The nanobody in this study covered a patch of strands and adjoining loops on a DUF1579 domain-containing protein from Bacteroidota. The strands offered largely nonpolar side chains, while the loops presented charges and backbone groups for hydrogen bonding. All structures and binding outcomes here came from computation, not experiment.

Target sequence: MKTMNSMRLGMMLAGMLLMTGLKPREVPFTPKRHTIPEAKRALATSIIGRWITQTTTVAKNGSPAKSIIGSDVYQWSPDGNFIVHTAYGIGDNGPFGAMEIIGYNPETGDFSSYNFNPDGTFNIDKLTISGNTWVWTGKEVRSTGTLSADRRTLTVKHEITSDGKHYEPHMNGLLTRGAEY

Starting nanobody: QVQLVESGGGLVQAGGSLRLSCAASGRTDSIKYMGWFRQAQGKEREFVATIRRSDGSTYYTNSVKGRFTISRDDATNTVYLQMNSLKPEDTAIYYCAASSSPLFFFLFDANAVRYWGQGTQVTVSS

Co-folded model of the target and the binder:
């Protein structure tokens, strides 16, 4: 039999389980679900929806601040275990898109943010949510979001670090809810 | 924590060439982009060219495309700007710039630059 192009086949290859040839082994399927505590789910749900985002650089070295407008959409996954975040905008080098997956980690009692960046890189941030405050902490960037009392505005400070201890202002975000349906 | 040192500036006739160098030292493992901005007398600092360390992708402002070439030497943490077919309007102080941020929206914005060099003067006489 001729080999299939692995890129065309893409998924669902039962390779290591094909000990007896090319047929996949039939196995009863019982998926494991992450159980997000009710209080944590309620906090995380506050970001769900469509946002219009203005991102503005912090002016420095005599250069004026510059802004771009983007779109951020947060949705629960169909199984309710993850938040799927898609981002779109137009930056200096053209249109960009990014994805974030937010999941609860029961071992830490906090969330993790899995980021797929426009340049093809990947990173994981710790995400803590306490009251109206959202903090993404990565290796080089810390982002602190404050949700307004009416839940229609999220103000974000993006800070950068070289040493993990000292942070400098870098950019600010203002997320405003888009039209609801 | 990162120092950038430029060299190679000078006076050149229109149509001539110069090559700028920028050596980075210190905690360079976090640098994502290295490149060049320039500032003409009485003007804002403007983007010229940059190179992404992860894959070598290059970006240029339109006025220098086809005339300027950015390149790198990762072993020495050095970037180069080869400037050909120089014009009087290329006269400026040229600054080496490095960004450590993964945020890509403002690649061409001076406010997104984390580290600057001291600058080197390029003067193109007609």
């Amino acid at each position: 039999m001729k080999t299939m192009n692995s890129m065309r086949l893409g998924m669902m290859l039962a390779g290591m389980l094909l000990m007896t040839g090319l047929k996949p082994r039939e196995v009863p399927f019982t998926p494991k679900r992450h159980t997000i505590p009710e209080a944590k789910r309620a906090l995380a749900t506050s970001i769900i929806g469509r946002w219009i985002t203005q991102t503005t650089t912090v002016a420095k070295n005599g250069s004026p601040a510059k802004s771009i407008i983007g779109s951020d959409v947060y949705q629960w996954s169909p199984d309710g275990n993850f938040i799927v975040h898609t981002a779109y905008g137009i930056g200096d080098n053209g249109p960009f898109g990014a994805m974030e997956i937010i999941g609860y980690n029961p071992e830490t009692g906090d969330f993790s943010s899995y980021n797929f960046n426009p340049d093809g890189t990947f990173n994981i941030d710790k995400l803590t949510i306490s009251g109206n405050t959202w903090v993404w902490t990565g290796k080089e960037v810390r982002s602190t979001g404050t949700l307004s009392a009416d839940r229609r505005t999220l103000t974000v400070k993006h800070e950068i670090t070289s040493d993990g201890k000292h942070y400098e202002p870098h950019m600010n975000g203002l997320l405003t809810r888009g039209a609801e349906y | 924590q990162v120092q950038l040192v430029e060299s190679g500036g000078g006076l050149v006739q229109a149509g001539g060439s110069l090559r700028l160098s920028c050596a980075a030292s210190g905690r360079t493992d976090s640098i994502k982009y290295m490149g060049w901005f320039r500032q003409a007398q009485g003007k804002e600092r403007e983007f010229v060219a940059t190179i992404r360390r992860s894959d070598g992708s290059t970006y240029y402002t339109n006025s220098v495309k086809g005339r300027f070439t950015i390149s790198r030497d990762d072993a020495t943490n050095t970037v180069y700007l080869q400037m050909n077919s120089l014009k009087p309007e290329d006269t400026a102080i040229y600054y080496c710039a490095a960004s450590s941020s993964p945020l890509f929206f403002f690649l061409f914005d001076a406010n997104a630059v984390r580290y600057w060099g001291q600058g080197t003067q390029v003067t193109v006489s007609s």

Residues are numbered sequentially along each chain, not by an antibody scheme, and all edits were to the binder. At the start, CDR3 made most of the contacts. Its F105 lay against target I68 and F96, and its F106 against target T55, T57, K66, S67, I68 and M171. The CDR3 backbone hydrogen-bonded to target D92, while binder D109 bonded to target T57 and binder N111 to the backbone of target K60, S63 and P64.

## Round 1

S100N and L103F, both in CDR3, were predicted to improve binding greatly over the start. Serine had only grazed target E140, whereas asparagine hydrogen-bonded to target S162. Leucine had met target M171, and phenylalanine reached V141 and H170 as well, probably filling this largely nonpolar patch better. Neither edit was tested alone, and together they became the running best.

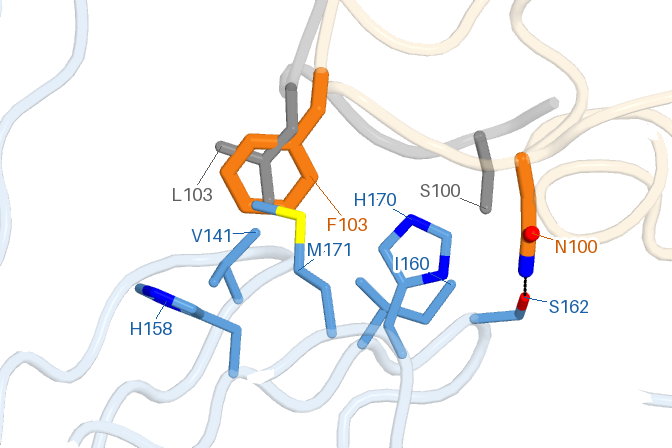
L103F and S100N near target V141, S162, H170 and M171, with old side chains gray, new ones orange and target residues blue. Here and below, any dashes link polar atoms that lie close in one sampled model; the discussion ignores those that don't recur across predictions.

## Round 2

K32G in CDR1, with S101T, L107T and N111D in CDR3, was predicted to impair binding severely. The variant could not be placed reliably on the target. Glycine removed a salt bridge to target E140, and the threonines replaced residues bonded to target H170 and D92. Aspartate lacks the amide hydrogens that binder N111 probably donated to the backbone of target K60 and P64.

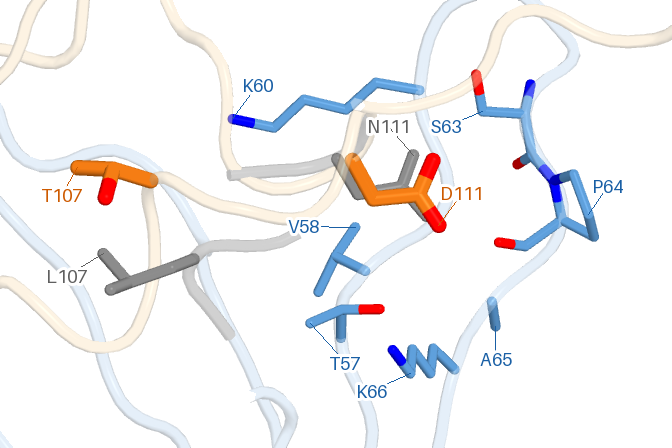
N111D and L107T, overlaid on the earlier pose, near target K60, S63 and P64.

## Round 3

K32R in CDR1, D55G and S57R in CDR2, and F104T in CDR3 improved predicted binding and were carried forward. Lysine had paired with target E140; arginine instead formed a salt bridge with target D119 and a hydrogen bond to T121, a double role suited to its branched tip. Threonine replaced a ring contact with target N93 by a backbone hydrogen bond. Neither CDR2 position held a steady contact before or after, and credit could not be divided.

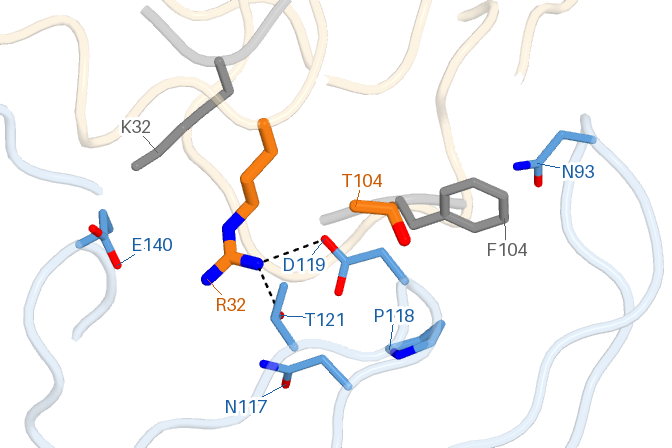
K32R and F104T near target N93, D119, T121 and E140.

## Round 4

A large loss in predicted binding followed R27Q in CDR1 with F105N, F108N and D109A in CDR3. No trustworthy complex emerged. The edits removed one ring from target T55, I68 and F96, another from target D92 and N93, and the side chains bonded to target T57 and the S162 backbone. Small polar amides would probably cover much less surface than the rings had.

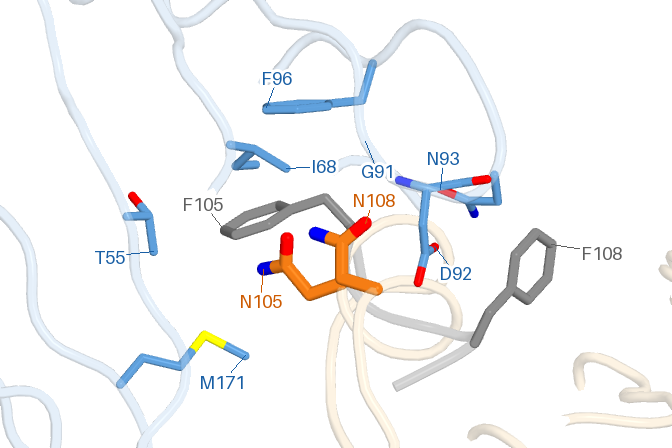
F105N and F108N, overlaid on the earlier pose, near target I68, D92, N93 and F96.

## Round 5

R32K and N111L were predicted to impair binding sharply, leaving the binder's placement uncertain. Lysine had occupied position 32 in earlier well-placed designs, so suspicion fell more on N111L, though it was not isolated. Leucine is close to asparagine in size but cannot supply its hydrogen bonds to the backbone of target K60, S63 and P64.

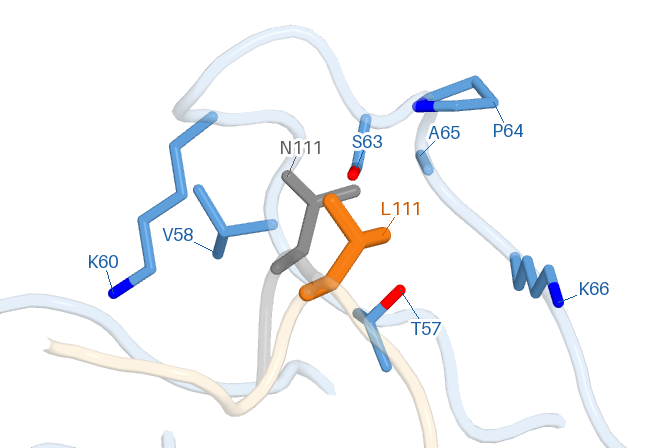
N111L near target K60, S63 and P64.

## Round 6

With F105W and F108K in CDR3, predicted binding fell far below the running best. Tryptophan kept the old contacts with target T55, I68 and F96 and added T57, K66 and M171. Lysine stayed against target D92 but lost the backbone bond to it and the contact with N93. Several CDR1 bonds also disappeared, so the larger ring may have shifted the binder.

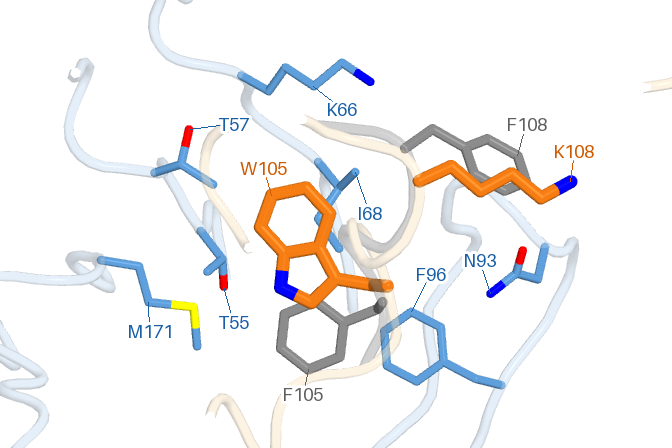
F105W and F108K near target T55, I68, N93, F96 and M171.

## Round 7

R32D, Y59A in CDR2, and P102D and F108K in CDR3 were predicted to weaken binding greatly. The model gave no dependable arrangement. Aspartate at 32 would face its own charge in target D119, and another would replace the proline against nonpolar target V141. Both aromatic rings beside target N93 were removed too.

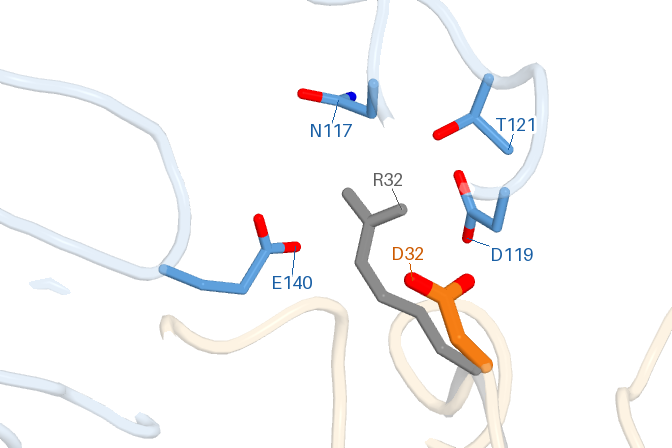
R32D, overlaid on the earlier pose, near target D119, T121 and E140.

## Round 8

Predicted binding was heavily impaired by N100Y and F105S. Asparagine had touched target E140 and I160 and bonded to the T161 backbone, but tyrosine only brushed T161 and S162. Serine retained target F96 while losing T55, I68 and the backbone bond with D92. Neighbouring binder F106 and L107 lost contacts too, suggesting that the ring had helped seat the loop.

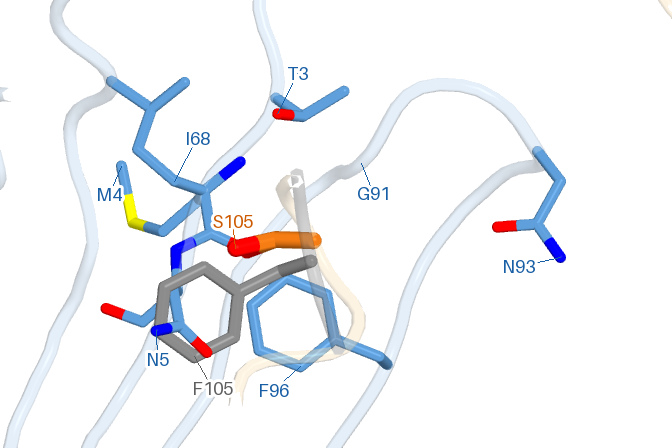
F105S near target I68, N93 and F96.

## Round 9

F108Y and D109H were also predicted to impair binding severely. Tyrosine stayed against target D92 and N93 without the backbone bond to D92. Histidine still touched target K66 but lost the hydrogen bond to T57. Aspartate probably suited this spot as a compact acceptor beside a positive charge.

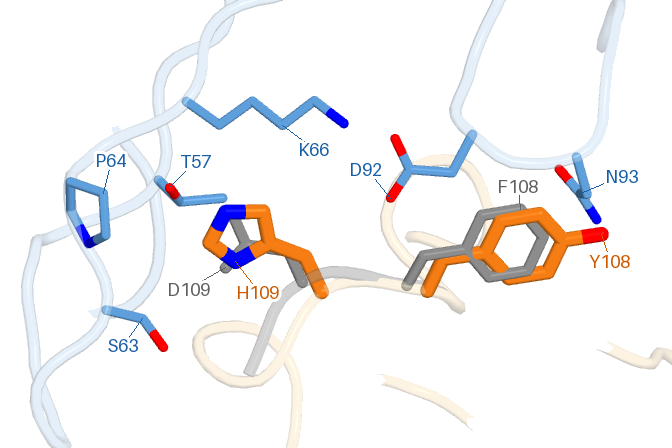
D109H and F108Y near target T57, K66, D92 and N93.

## Round 10

R27N in CDR1 and A112D in CDR3 brought a steep drop in predicted binding. Arginine had bonded to the target S162 backbone despite the like charge of nearby K139; asparagine made no lasting contact. Position 112 only skimmed the target near H170 either way. Binder F108 also lost its hold on target D92, perhaps because the new charge disturbed CDR3.

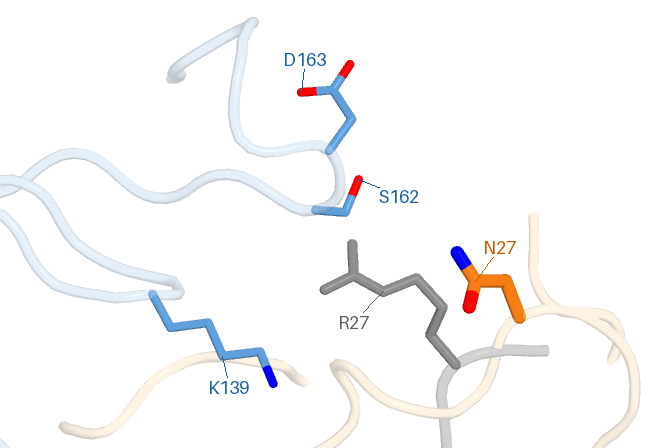
R27N near target K139, S162 and D163.

## Round 11

F108L, V113Y and R114Q, all in CDR3, were predicted to improve binding and joined the running best. Leucine kept the contact and backbone bond with target D92 but let go of N93. Position 113 had no steady contact in either form. Glutamine stayed against target I160, giving up arginine's hydrogen bond to S162 and salt bridge with E168. The edited residues' contacts did not explain the gain, though new bonds from binder R27 and N100 to target E140 may have contributed.

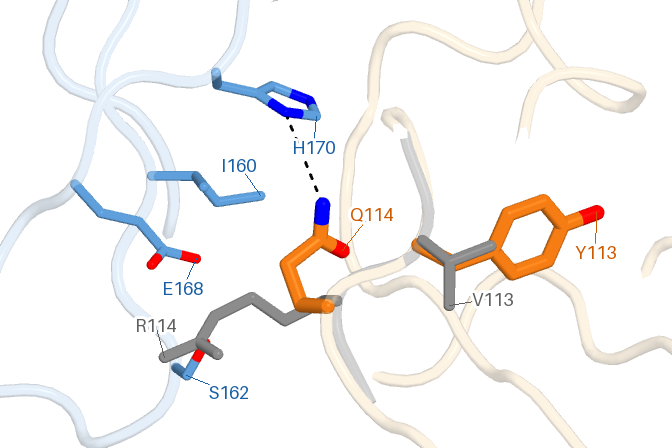
R114Q and V113Y near target I160, S162, E168 and H170.

## Round 12

R53W in CDR2 and N100S left predicted binding about the same, and the running best stood. Neither residue at 53 engaged the target steadily. Serine still touched target E140 but lost asparagine's hydrogen bonds to it and to the T161 backbone, which therefore seemed dispensable.

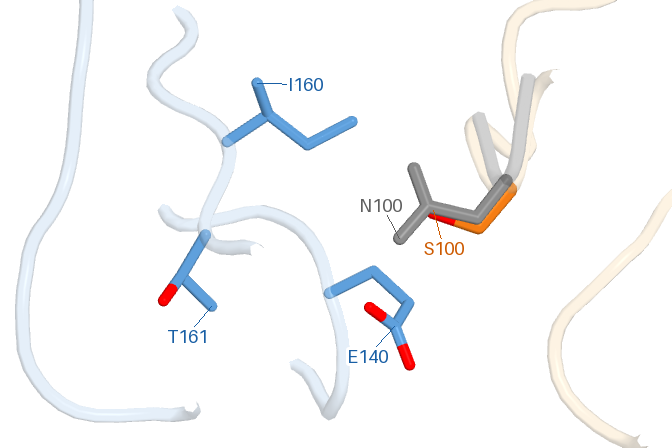
N100S near target E140, I160 and T161.

## Round 13

Combining D29S in CDR1 with R53W and N100S made little difference to predicted binding. Serine at 29 grazed target K139 as aspartate had, and the other edits behaved as before. Binder R27 lost its salt bridge with target E140 at no evident cost.

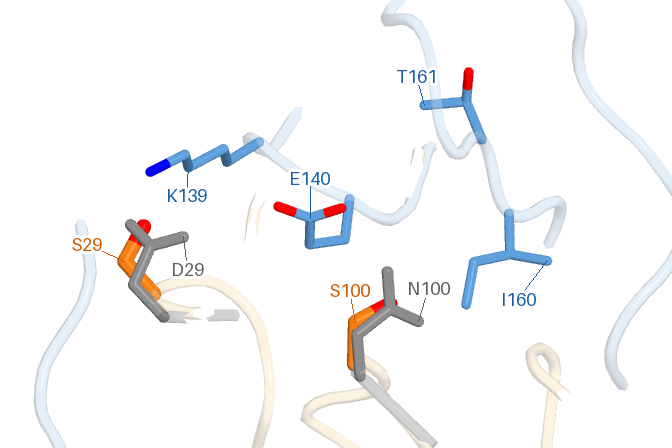
N100S and D29S near target K139, E140 and T161.

## Round 14

D29S and N100S alone were likewise predicted to leave binding essentially unchanged, and were not kept. Position 29 lost its faint touch on target K139, and serine at 100 again rested against target E140. This tolerance hinted that L103F had mattered more in round 1, although the background had since changed.

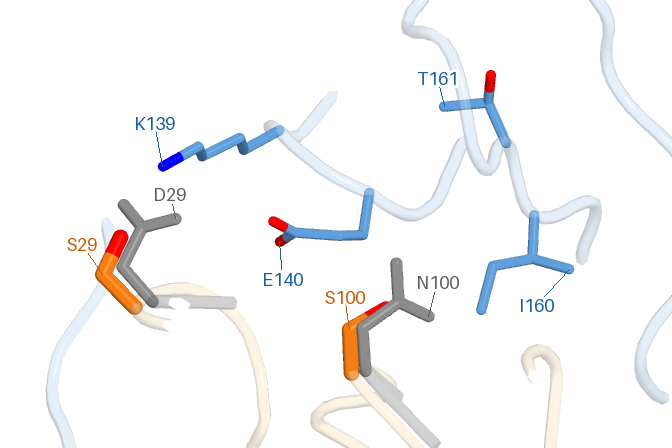
N100S and D29S beside target K139, E140, I160 and T161.

## Round 15

R32H with F103P, F105Y and A110G in CDR3 was predicted to impair binding greatly. Histidine lost both bonds to target D119 and T121. Proline kept target M171 but no longer reached V141 or H158, and tyrosine kept target I68 and F96 but lost T55. Glycine, like alanine, only skirted target S63. Weakening several anchors at once plausibly explained the loss.

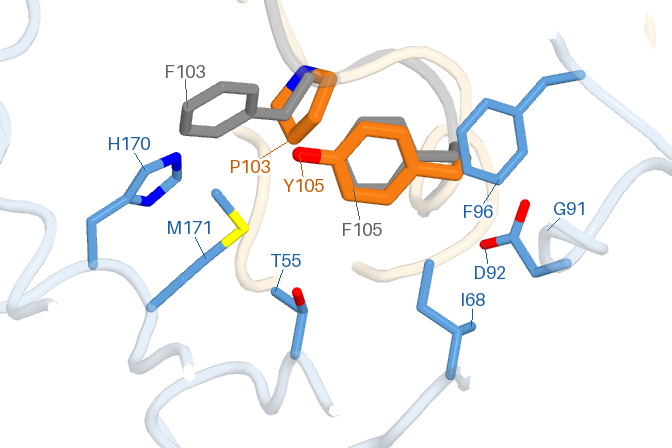
F105Y and F103P near target T55, I68, F96 and M171.

## Round 16

N100K, P102Y, L107K and D109Y in CDR3 lowered predicted binding. Lysine at 100 touched target E140 without asparagine's hydrogen bonds, and tyrosine at 102 stayed against target V141, which binder F103 lost. Lysine at 107 gained a salt bridge with target D92 and a hydrogen bond to N93, while tyrosine at 109 lost the bonds to target T57 and D92. The new charge pair apparently did not offset the losses.

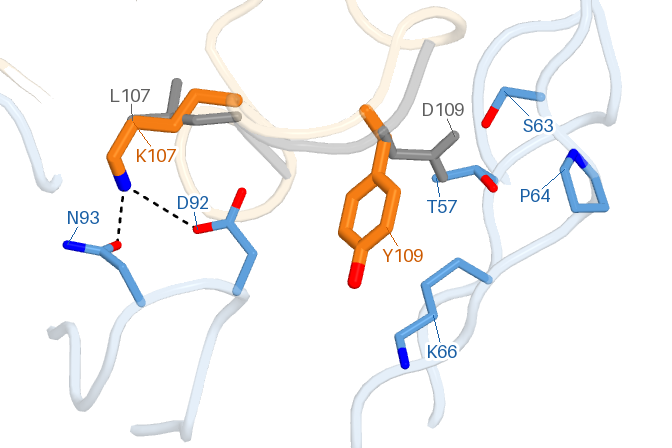
D109Y and L107K near target T57, K66, D92 and N93.

## Round 17

F105H and Q114W were predicted to impair binding. Histidine kept phenylalanine's contacts and added target M171, while tryptophan extended from target I160 to E168, P169 and H170. Despite that wider coverage, binder D109 lost its bond to target T57. A more polar ring may also have suited target I68 and F96 less well.

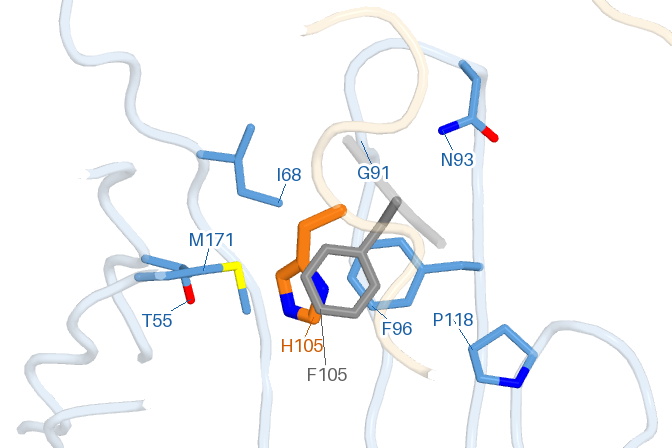
F105H near target T55, I68, F96 and M171.

## Round 18

Predicted binding declined with R27L, R32S, Y59S and Q114N. The CDR1 edits removed salt bridges to target E140 and D119 and the hydrogen bond to T121. Serine at 59 traded a ring contact with target N93 for a hydrogen bond, and asparagine at 114 kept target I160 and bonded to S162. These neutral bonds seemingly could not replace the arginines.

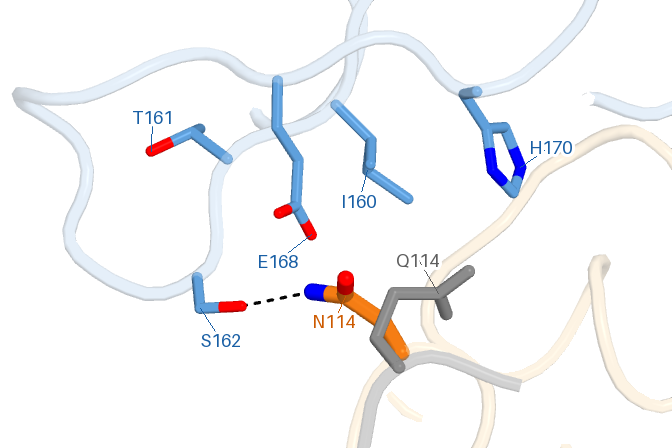
Q114N near target I160, S162 and E168.

## The overall best

The round 11 design finished best, with a confidently modelled interface and predicted binding far better than the start. It carried K32R, D55G, S57R, S100N, L103F, F104T, F108L, V113Y and R114Q.

Final nanobody: QVQLVESGGGLVQAGGSLRLSCAASGRTDSIRYMGWFRQAQGKEREFVATIRRSGGRTYYTNSVKGRFTISRDDATNTVYLQMNSLKPEDTAIYYCAASNSPFTFFLLDANAYQYWGQGTQVTVSS

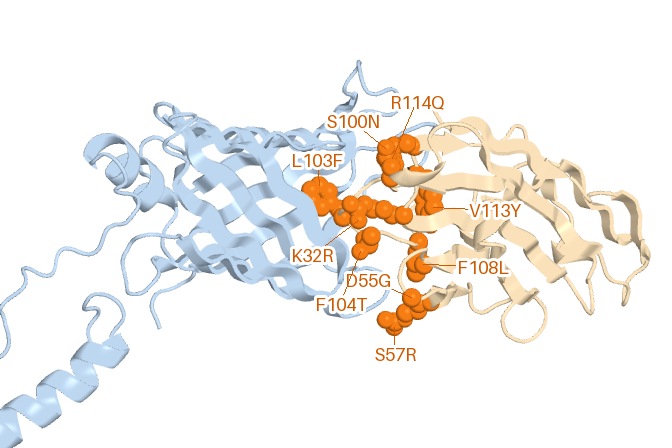
The final complex, target pale blue and binder pale orange, with side chains that differ from the start as orange spheres.

## What the target wants

Because edits always came in groups, these preferences are inferences. The predictions favored phenylalanines in CDR3: F103 against target V141, H158 and M171, and F105 against target T55, I68 and F96. Every variant replacing F105 fared worse, even when contacts spread. Binder F106 covered the adjoining strands but was never varied.

Around this core, the predictions favored a CDR3 backbone bonded to target D92, with leucine acceptable at binder 108. They also favored D109 as an acceptor for target T57, N111 as a donor to the target's K60–P64 loop, and R32 facing target D119 and T121. Binder R27 was lost only in poorer designs, whereas positions 29, 53 and 100 tolerated the serine or tryptophan edits of rounds 12 to 14.

The predictions argued against shrinking the aromatic core or making it polar, replacing D109 or N111, and putting an acid opposite target D119. Extra contacts from bulkier side chains did not make a better design when established hydrogen bonds were lost.